The target is an IgE-binding protein from the fungal family Teratosphaeriaceae. The site considered here is a patch of beta strands and the loops around them.

Target sequence: MKAAIALASLAAFITSVQAQYFGLTAIHSGSPIHFLPVNAAGGILQLGGISTHYCPETVQHEGACPNTVVTNFLGGNGGLSMGALVPGGQVAYVDPKCGAVKYTEPHSAFIPAGAVTDGFSFTQGSSVNILSWGEGFIACNDTGDGTWSVYAFMPNVTLLGASHCLGFEAIATNETKAAAWEYT

Starting design, a 72-residue minibinder: MAGLTAKEEEAFEKRAAQLARALERNKDAVLKNGEVKVPILVLDADGKLKAIYEVTFRVNKDGKIDYTQKLV

Backbone model:
């Protein structure tokens, strides 16, 4: 009985982590960023706005395009993948020059030298799931359009020029499907 | 911190220390903003959300990062 429970728990954990999409929402009560979604737009993660995405006509004709303007993710146990259907996928990373959280171009494995892909942690709770970065996330209103660029703290990286910044924690909400074919 | 167990207080303090170290490396950004506010979520032993603290980080008169917290 205990061995069967442990085996089932391990299998459920492995299956759940490998296949589970989740959206991310910023938490900072009383701030302008509270409950803003994390979206992929223009090569970066930001709070607020809508995703920038593309789905080819051939995929659309087959009825396989996600029809959403949101962003979701997979993983969070070290690495973080974009919830994208494009072959080869897309991977989130922290830019070593500025700390911005970015993602790979579709059809490309390029990331800058020194980028970090392996600092995300997913904590599953009974009432809330949390996606964390080791030394924390910070969002800065440097776009001028009501969105906030997402940064992750790194050793030896200073957020140069960053202004109007608020820290946040990200709550993960389970979802069943990828939110885009590809993020652009 | 009212109502937290010793383990929950330790978790809060460890997280606050992590954030303080990150902001210590980013003191110029803290000064430009005046202060940086970061929430800390405290989960109980069952993983239930028990409390949210808003933690305010500032550079003190000695040039170090200090913080205060407020239950939200």
């Amino acid at each position: 009985m205990k061995a069967a429970i442990a085996l089932a728990s391990l299998a459920a954990f492995i299956t759940s982590v490998q296949a589970q999409y989740f959206g991310l929402t910023a938490i900072h009560s009383g701030s302008p960023i509270h409950f803003l979604p994390v979206n992929a737009a223009g090569g970066i993660l930001q709070l607020g706005g809508i995703s920038t995405h593309y789905c080819p006509e051939t995929v659309q004709h087959e009825g396989a395009c996600p029809n959403t303007v949101v962003t979701n993710f997979l993983g969070g146990n070290g690495g973080l993948s974009m919830g994208a259907l494009v072959p080869g996928g897309q991977v989130a990373y922290v830019d070593p020059k500025c700390g911005a959280v970015k993602y790979t171009e579709p059809h490309s494995a390029f990331i800058p030298a020194g980028a970090v892909t392996d600092g995300f942690s997913f904590t599953q709770g009974s009432s809330v799931n949390i996606l964390s970065w080791g030394e924390g996330f910070i969002a800065c209103n440097d776009t001028g359009d009501g969105t906030w660029s997402v940064y992750a703290f790194m050793p030896n990286v200073t957020l140069l020029g960053a202004s109007h910044c608020l820290g946040f924690e990200a709550i993960a909400t389970n979802e069943t499907k990828a939110a885009a074919w590809e993020y652009t | 911190m009212a109502g937290l167990t010793a383990k929950e207080e330790e978790a809060f303090e460890k997280r606050a220390a992590q954030l303080a170290r990150a902001l210590e490396r980013n003191k110029d950004a803290v000064l430009k903003n005046g202060e940086v506010k970061v929430p800390i979520l405290v989960l109980d032993a069952d993983g239930k959300l028990k409390a949210i603290y808003e933690v305010t980080f500032r550079v003190n008169k000695d040039g170090k990062i200090d913080y205060t917290q407020k239950l939200v």

All structures and outcomes here are computed predictions, not measurements. Each mutant is made from the running best, initially the starting design, and compared with it.

Problem: What does Q18M/E54K do, placing methionine in the binder's first helix and reversing a charge on its second strand?

Solution: Predicted binding is reduced. Neither the start nor the mutant can be placed reliably on the target, so contacts cannot explain the result.

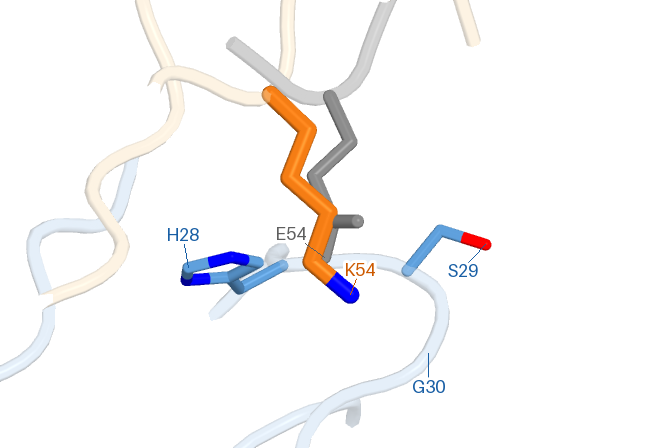
E54K is shown with target His28, Ser29 and Gly30, with the old side chain gray, the new one orange and target residues blue. Here and below, any dashes link polar atoms that lie close in one sampled model; the description keeps to bonds found in a majority of the models.

Problem: What if K37L trades a positive charge on the binder's first strand for a hydrophobic side chain?

Solution: Predicted affinity falls. The binding mode remains uncertain, and the binder keeps Lys37.

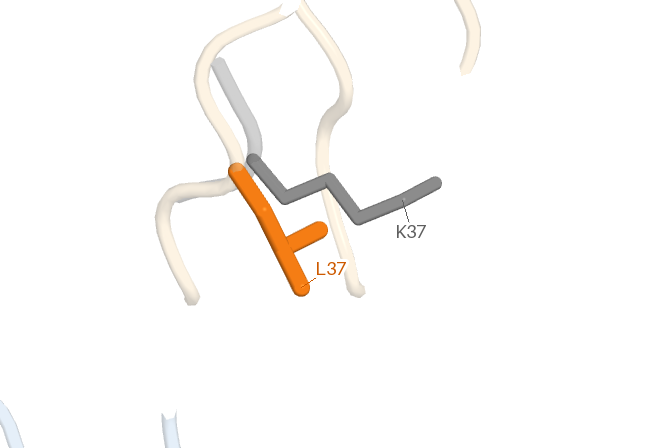
K37L is shown with the old binder laid onto the new pose and no target residue near enough to draw.

Problem: How does N26M fare, replacing an amide in the loop after the binder's first helix?

Solution: Predicted affinity is lower. Methionine gives up the amide's hydrogen-bonding ability, but without a dependable pose the cause stays open.

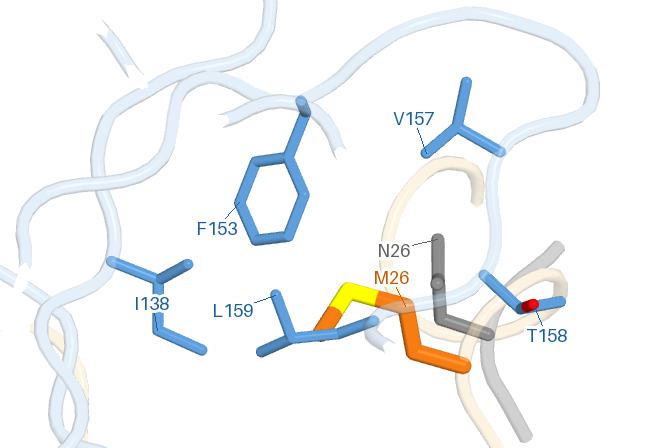
N26M is shown with target Ile138, Phe153, Val157, Thr158 and Leu159.

Problem: What follows when D46H swaps an acid for an imidazole ring in the loop between the binder's strands?

Solution: The edit is predicted to diminish binding. Again, there are no trustworthy contacts to interpret.

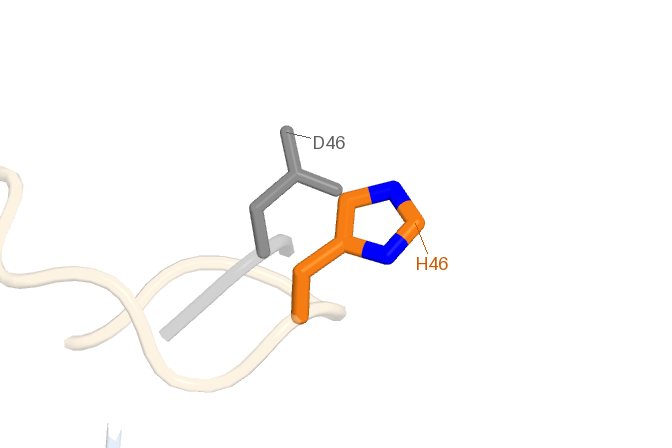
D46H is shown with no target residue close enough to draw.

Problem: What comes of R15L/L43F, removing a charge from the binder's first helix and adding an aromatic ring to its first strand?

Solution: Predicted binding is reduced. The pose is unresolved, and the effects of the two edits cannot be separated.

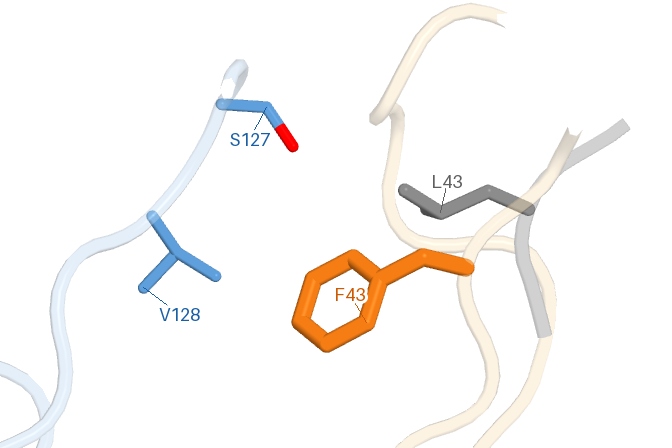
L43F is shown with target Ser127 and Val128, the old binder laid onto the new pose.

Problem: And R25K/L43F, pairing that ring with a different positive side chain at the end of the first helix?

Solution: Predicted affinity falls here too, with no settled pose. Both mutants share L43F, but it is never tested alone. The start remains the running best.

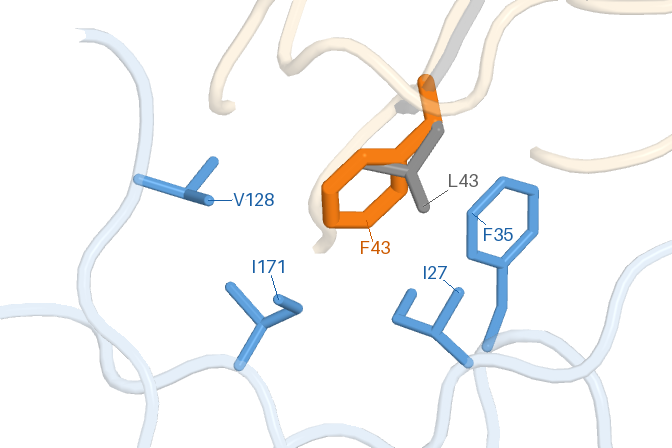
L43F is shown with target Ile27, Phe35, Val128 and Ile171, the old binder laid onto the new pose.

Problem: What does R15K/I52P do, keeping a positive charge on the first helix and putting proline in the second strand?

Solution: Predicted affinity rises sharply, and a well-defined pose appears. Binder Lys15 only grazes target Trp133 and Gly134, while binder Pro52 has no lasting target contact, so their contacts do not explain the gain. Proline restricts the backbone and might alter the binder's shape, but neither edit can be credited alone. Both enter the running best.

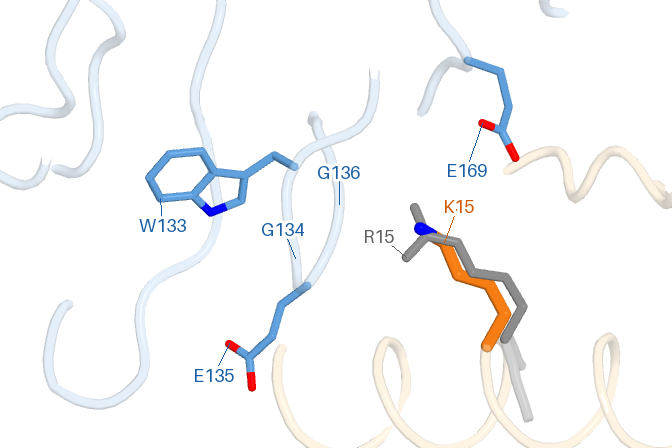
R15K is shown with target Trp133, Gly134, Glu135, Gly136 and Glu169.

Problem: What happens when V36D/P39Y brings an acid and a large aromatic group to the first strand?

Solution: Predicted binding is greatly reduced. Binder Val36 lightly touches target Ile138 and Cys165, and binder Pro39 rests against target His28, Gly167 and Phe168. The mutant has no reliable placement, perhaps because aspartate suits nonpolar neighbours poorly or tyrosine overfills the proline's space.

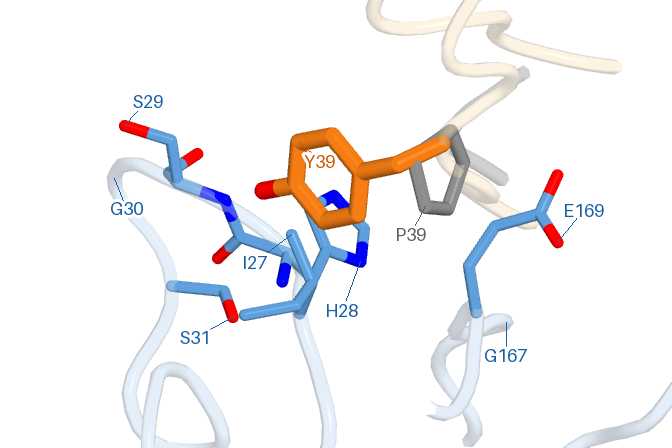
P39Y is laid onto the earlier pose, with target residues including Ile27, His28, Gly167 and Glu169.

Problem: How does R25K/L41E fare, exchanging basic residues on the first helix and adding an acid to the first strand?

Solution: Predicted affinity is much lower, and the pose becomes uncertain. Binder Arg25 forms a salt bridge with target Glu135 and hydrogen-bonds to the target backbone at Met154 and Pro155, a network lysine may not reproduce. Binder Leu41 lies against target Ile130 and Glu169, where glutamate could lose packing and meet a like charge.

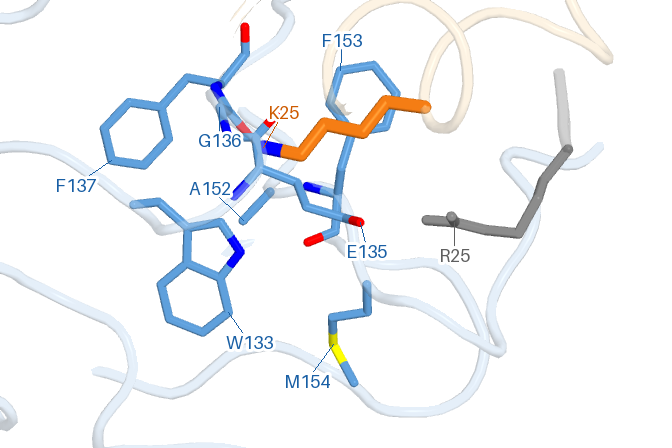
R25K is laid onto the earlier pose, with target residues including Glu135, Phe153 and Met154.

Problem: What if K32V/N33V puts two valines in the binder's second helix?

Solution: Predicted affinity falls steeply, leaving no clear binding mode. Binder Lys32 leans on target Ser163, and binder Asn33 hydrogen-bonds to the backbone of target His164 and Cys165. Valine's side chain cannot make those bonds, and its branching tends to disfavor helices. Either effect could contribute.

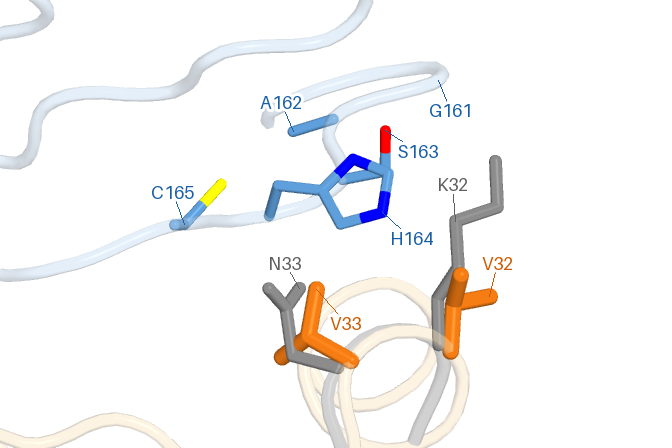
K32V/N33V is laid onto the earlier pose, with target Gly161 through Cys165.

Problem: What does V38H do, putting a polar ring on the first strand?

Solution: Predicted binding is greatly improved. Binder Val38 contacts only target Gly167. Histidine keeps that contact, reaches target Phe168 and hydrogen-bonds to the backbone of target Phe137, which suggests that the spot suits a side chain able to both pack and bond.

Elsewhere, binder Pro39 gains packing with target Glu169, and binder Glu54 with target His28. Backbone hydrogen bonds from binder Leu41 to target Glu169 and from binder Lys48 to target Ser126 are lost. This mutant becomes the running best.

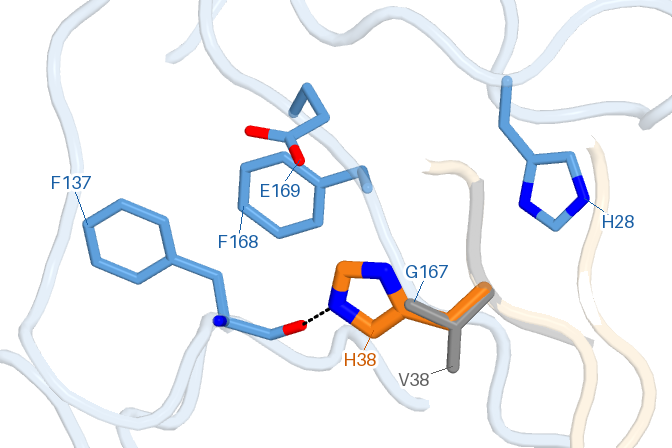
V38H is shown with target His28, Phe137, Gly167, Phe168 and Glu169.

Problem: What comes of K15N/N26F, neutralizing a first-helix position and making the following loop aromatic?

Solution: The pair is predicted to diminish binding severely. In the running best, binder Lys15 now forms a salt bridge with target Glu169, and binder Asn26 hydrogen-bonds to the backbone of target Leu159. Neither replacement side chain can make its predecessor's bond, which may be why the mutant finds no definite pose.

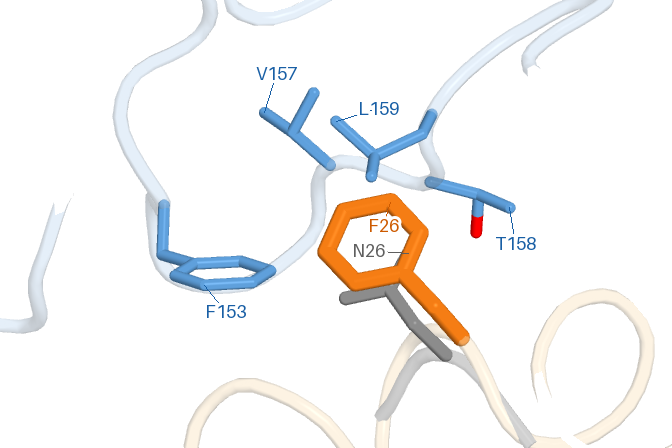
N26F is laid onto the earlier pose, with target Phe153, Val157, Thr158 and Leu159.

Problem: How does K32Y/D46L fare, removing charges from the second helix and the loop between the strands?

Solution: Predicted affinity is lower. Binder Lys32 brushes target Ala162 and Ser163, whereas tyrosine brushes only the alanine. Binder Leu46 keeps a hydrogen bond to target Ser126 but lacks the backbone-to-backbone bond that aspartate allows, hinting at a shift in the loop. Neither edit is kept.

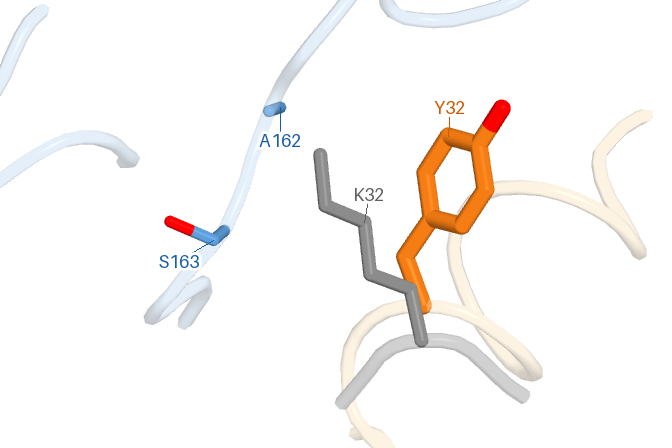
K32Y is shown with target Ala162 and Ser163.

Problem: What happens when A29L/N33Q lengthens two side chains on the second helix?

Solution: Predicted affinity rises. Binder Ala29 has no persistent target contact, but leucine reaches target Cys165. Binder Gln33 preserves asparagine's hydrogen bonds to the backbone of target His164 and Cys165 and also nestles against that cysteine. Added packing with the bonds intact plausibly explains the gain, though each edit's share is unknown. Both are carried forward.

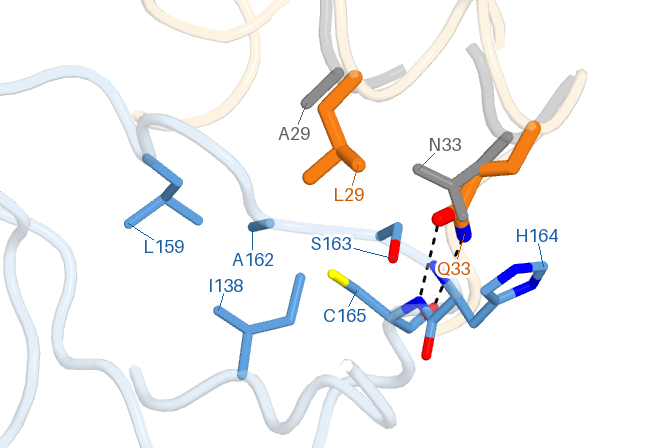
A29L/N33Q is shown with target Ile138, Leu159 and Ala162 through Cys165.

Problem: What does K37M/P39I do, making the first strand more hydrophobic?

Solution: Predicted binding is sharply reduced, and the placement is no longer dependable. Binder Lys37 pairs backbone to backbone with target Gly167, which methionine could in principle also do. Binder Pro39 fits against target His28, Gly167, Phe168 and Glu169, so losing its compact ring is a plausible cause, though that edit is not isolated.

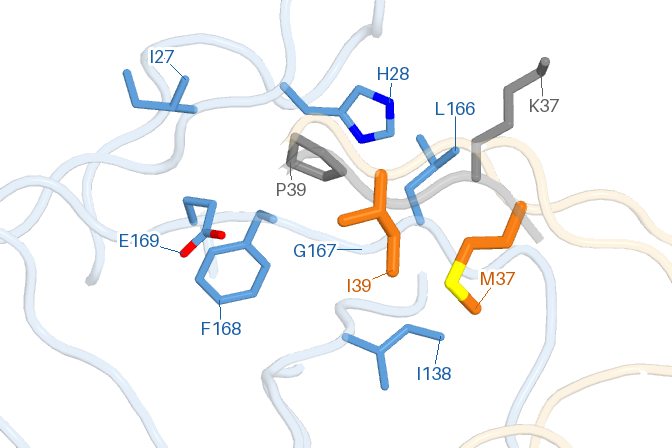
K37M/P39I is laid onto the earlier pose, with target residues including His28, Gly167, Phe168 and Glu169.

The best design overall carries R15K/A29L/N33Q/V38H/I52P, and its predicted affinity is far higher than that of the start.

Final sequence: MAGLTAKEEEAFEKKAAQLARALERNKDLVLKQGEVKHPILVLDADGKLKAPYEVTFRVNKDGKIDYTQKLV

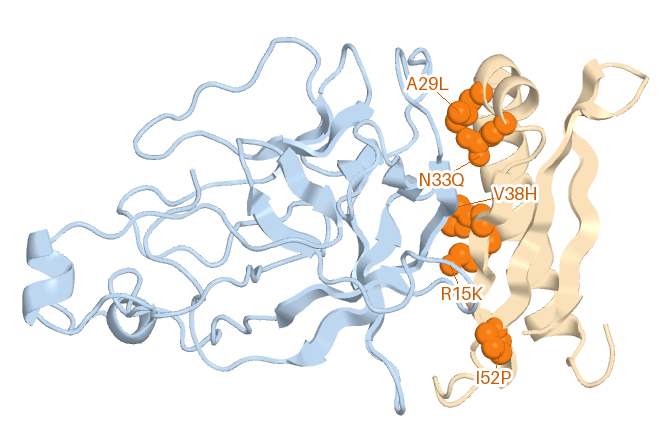
The final complex is shown with the target pale blue, the binder pale orange and side chains that differ from the start as orange spheres.

What, then, does this target want? Along the binder's first strand, the predictions favor a backbone at position 37 paired with target Gly167, a hydrogen-bonding ring at 38 and a compact proline at 39. Binder His38 has the clearest support, since it is tested alone. Nonpolar binder Leu41 and Leu43 cover target Ile27 and Ile130, the following loop bonds through backbone groups with target Ser126 and Ser127, and binder Glu54 hydrogen-bonds to target His28.

On the helical side, the predictions favor positive binder Lys15 and Arg25 opposite target Glu169 and Glu135, with amides at binder positions 26 and 33 to engage the target backbone. Hydrophobic binder Leu19, Ala22 and Leu23 gather around target Phe153, and binder Leu29 meets target Cys165. Binder Pro52 accompanies a large predicted gain despite making no steady contact.

The predictions disfavor acids at binder positions 36 and 41, bulkier residues at 39, hydrophobic replacements at 26, 32, 33 and 46, and disturbing the salt bridges. Most of these cautions come from paired edits, so they apply more firmly to the combinations than to any single position.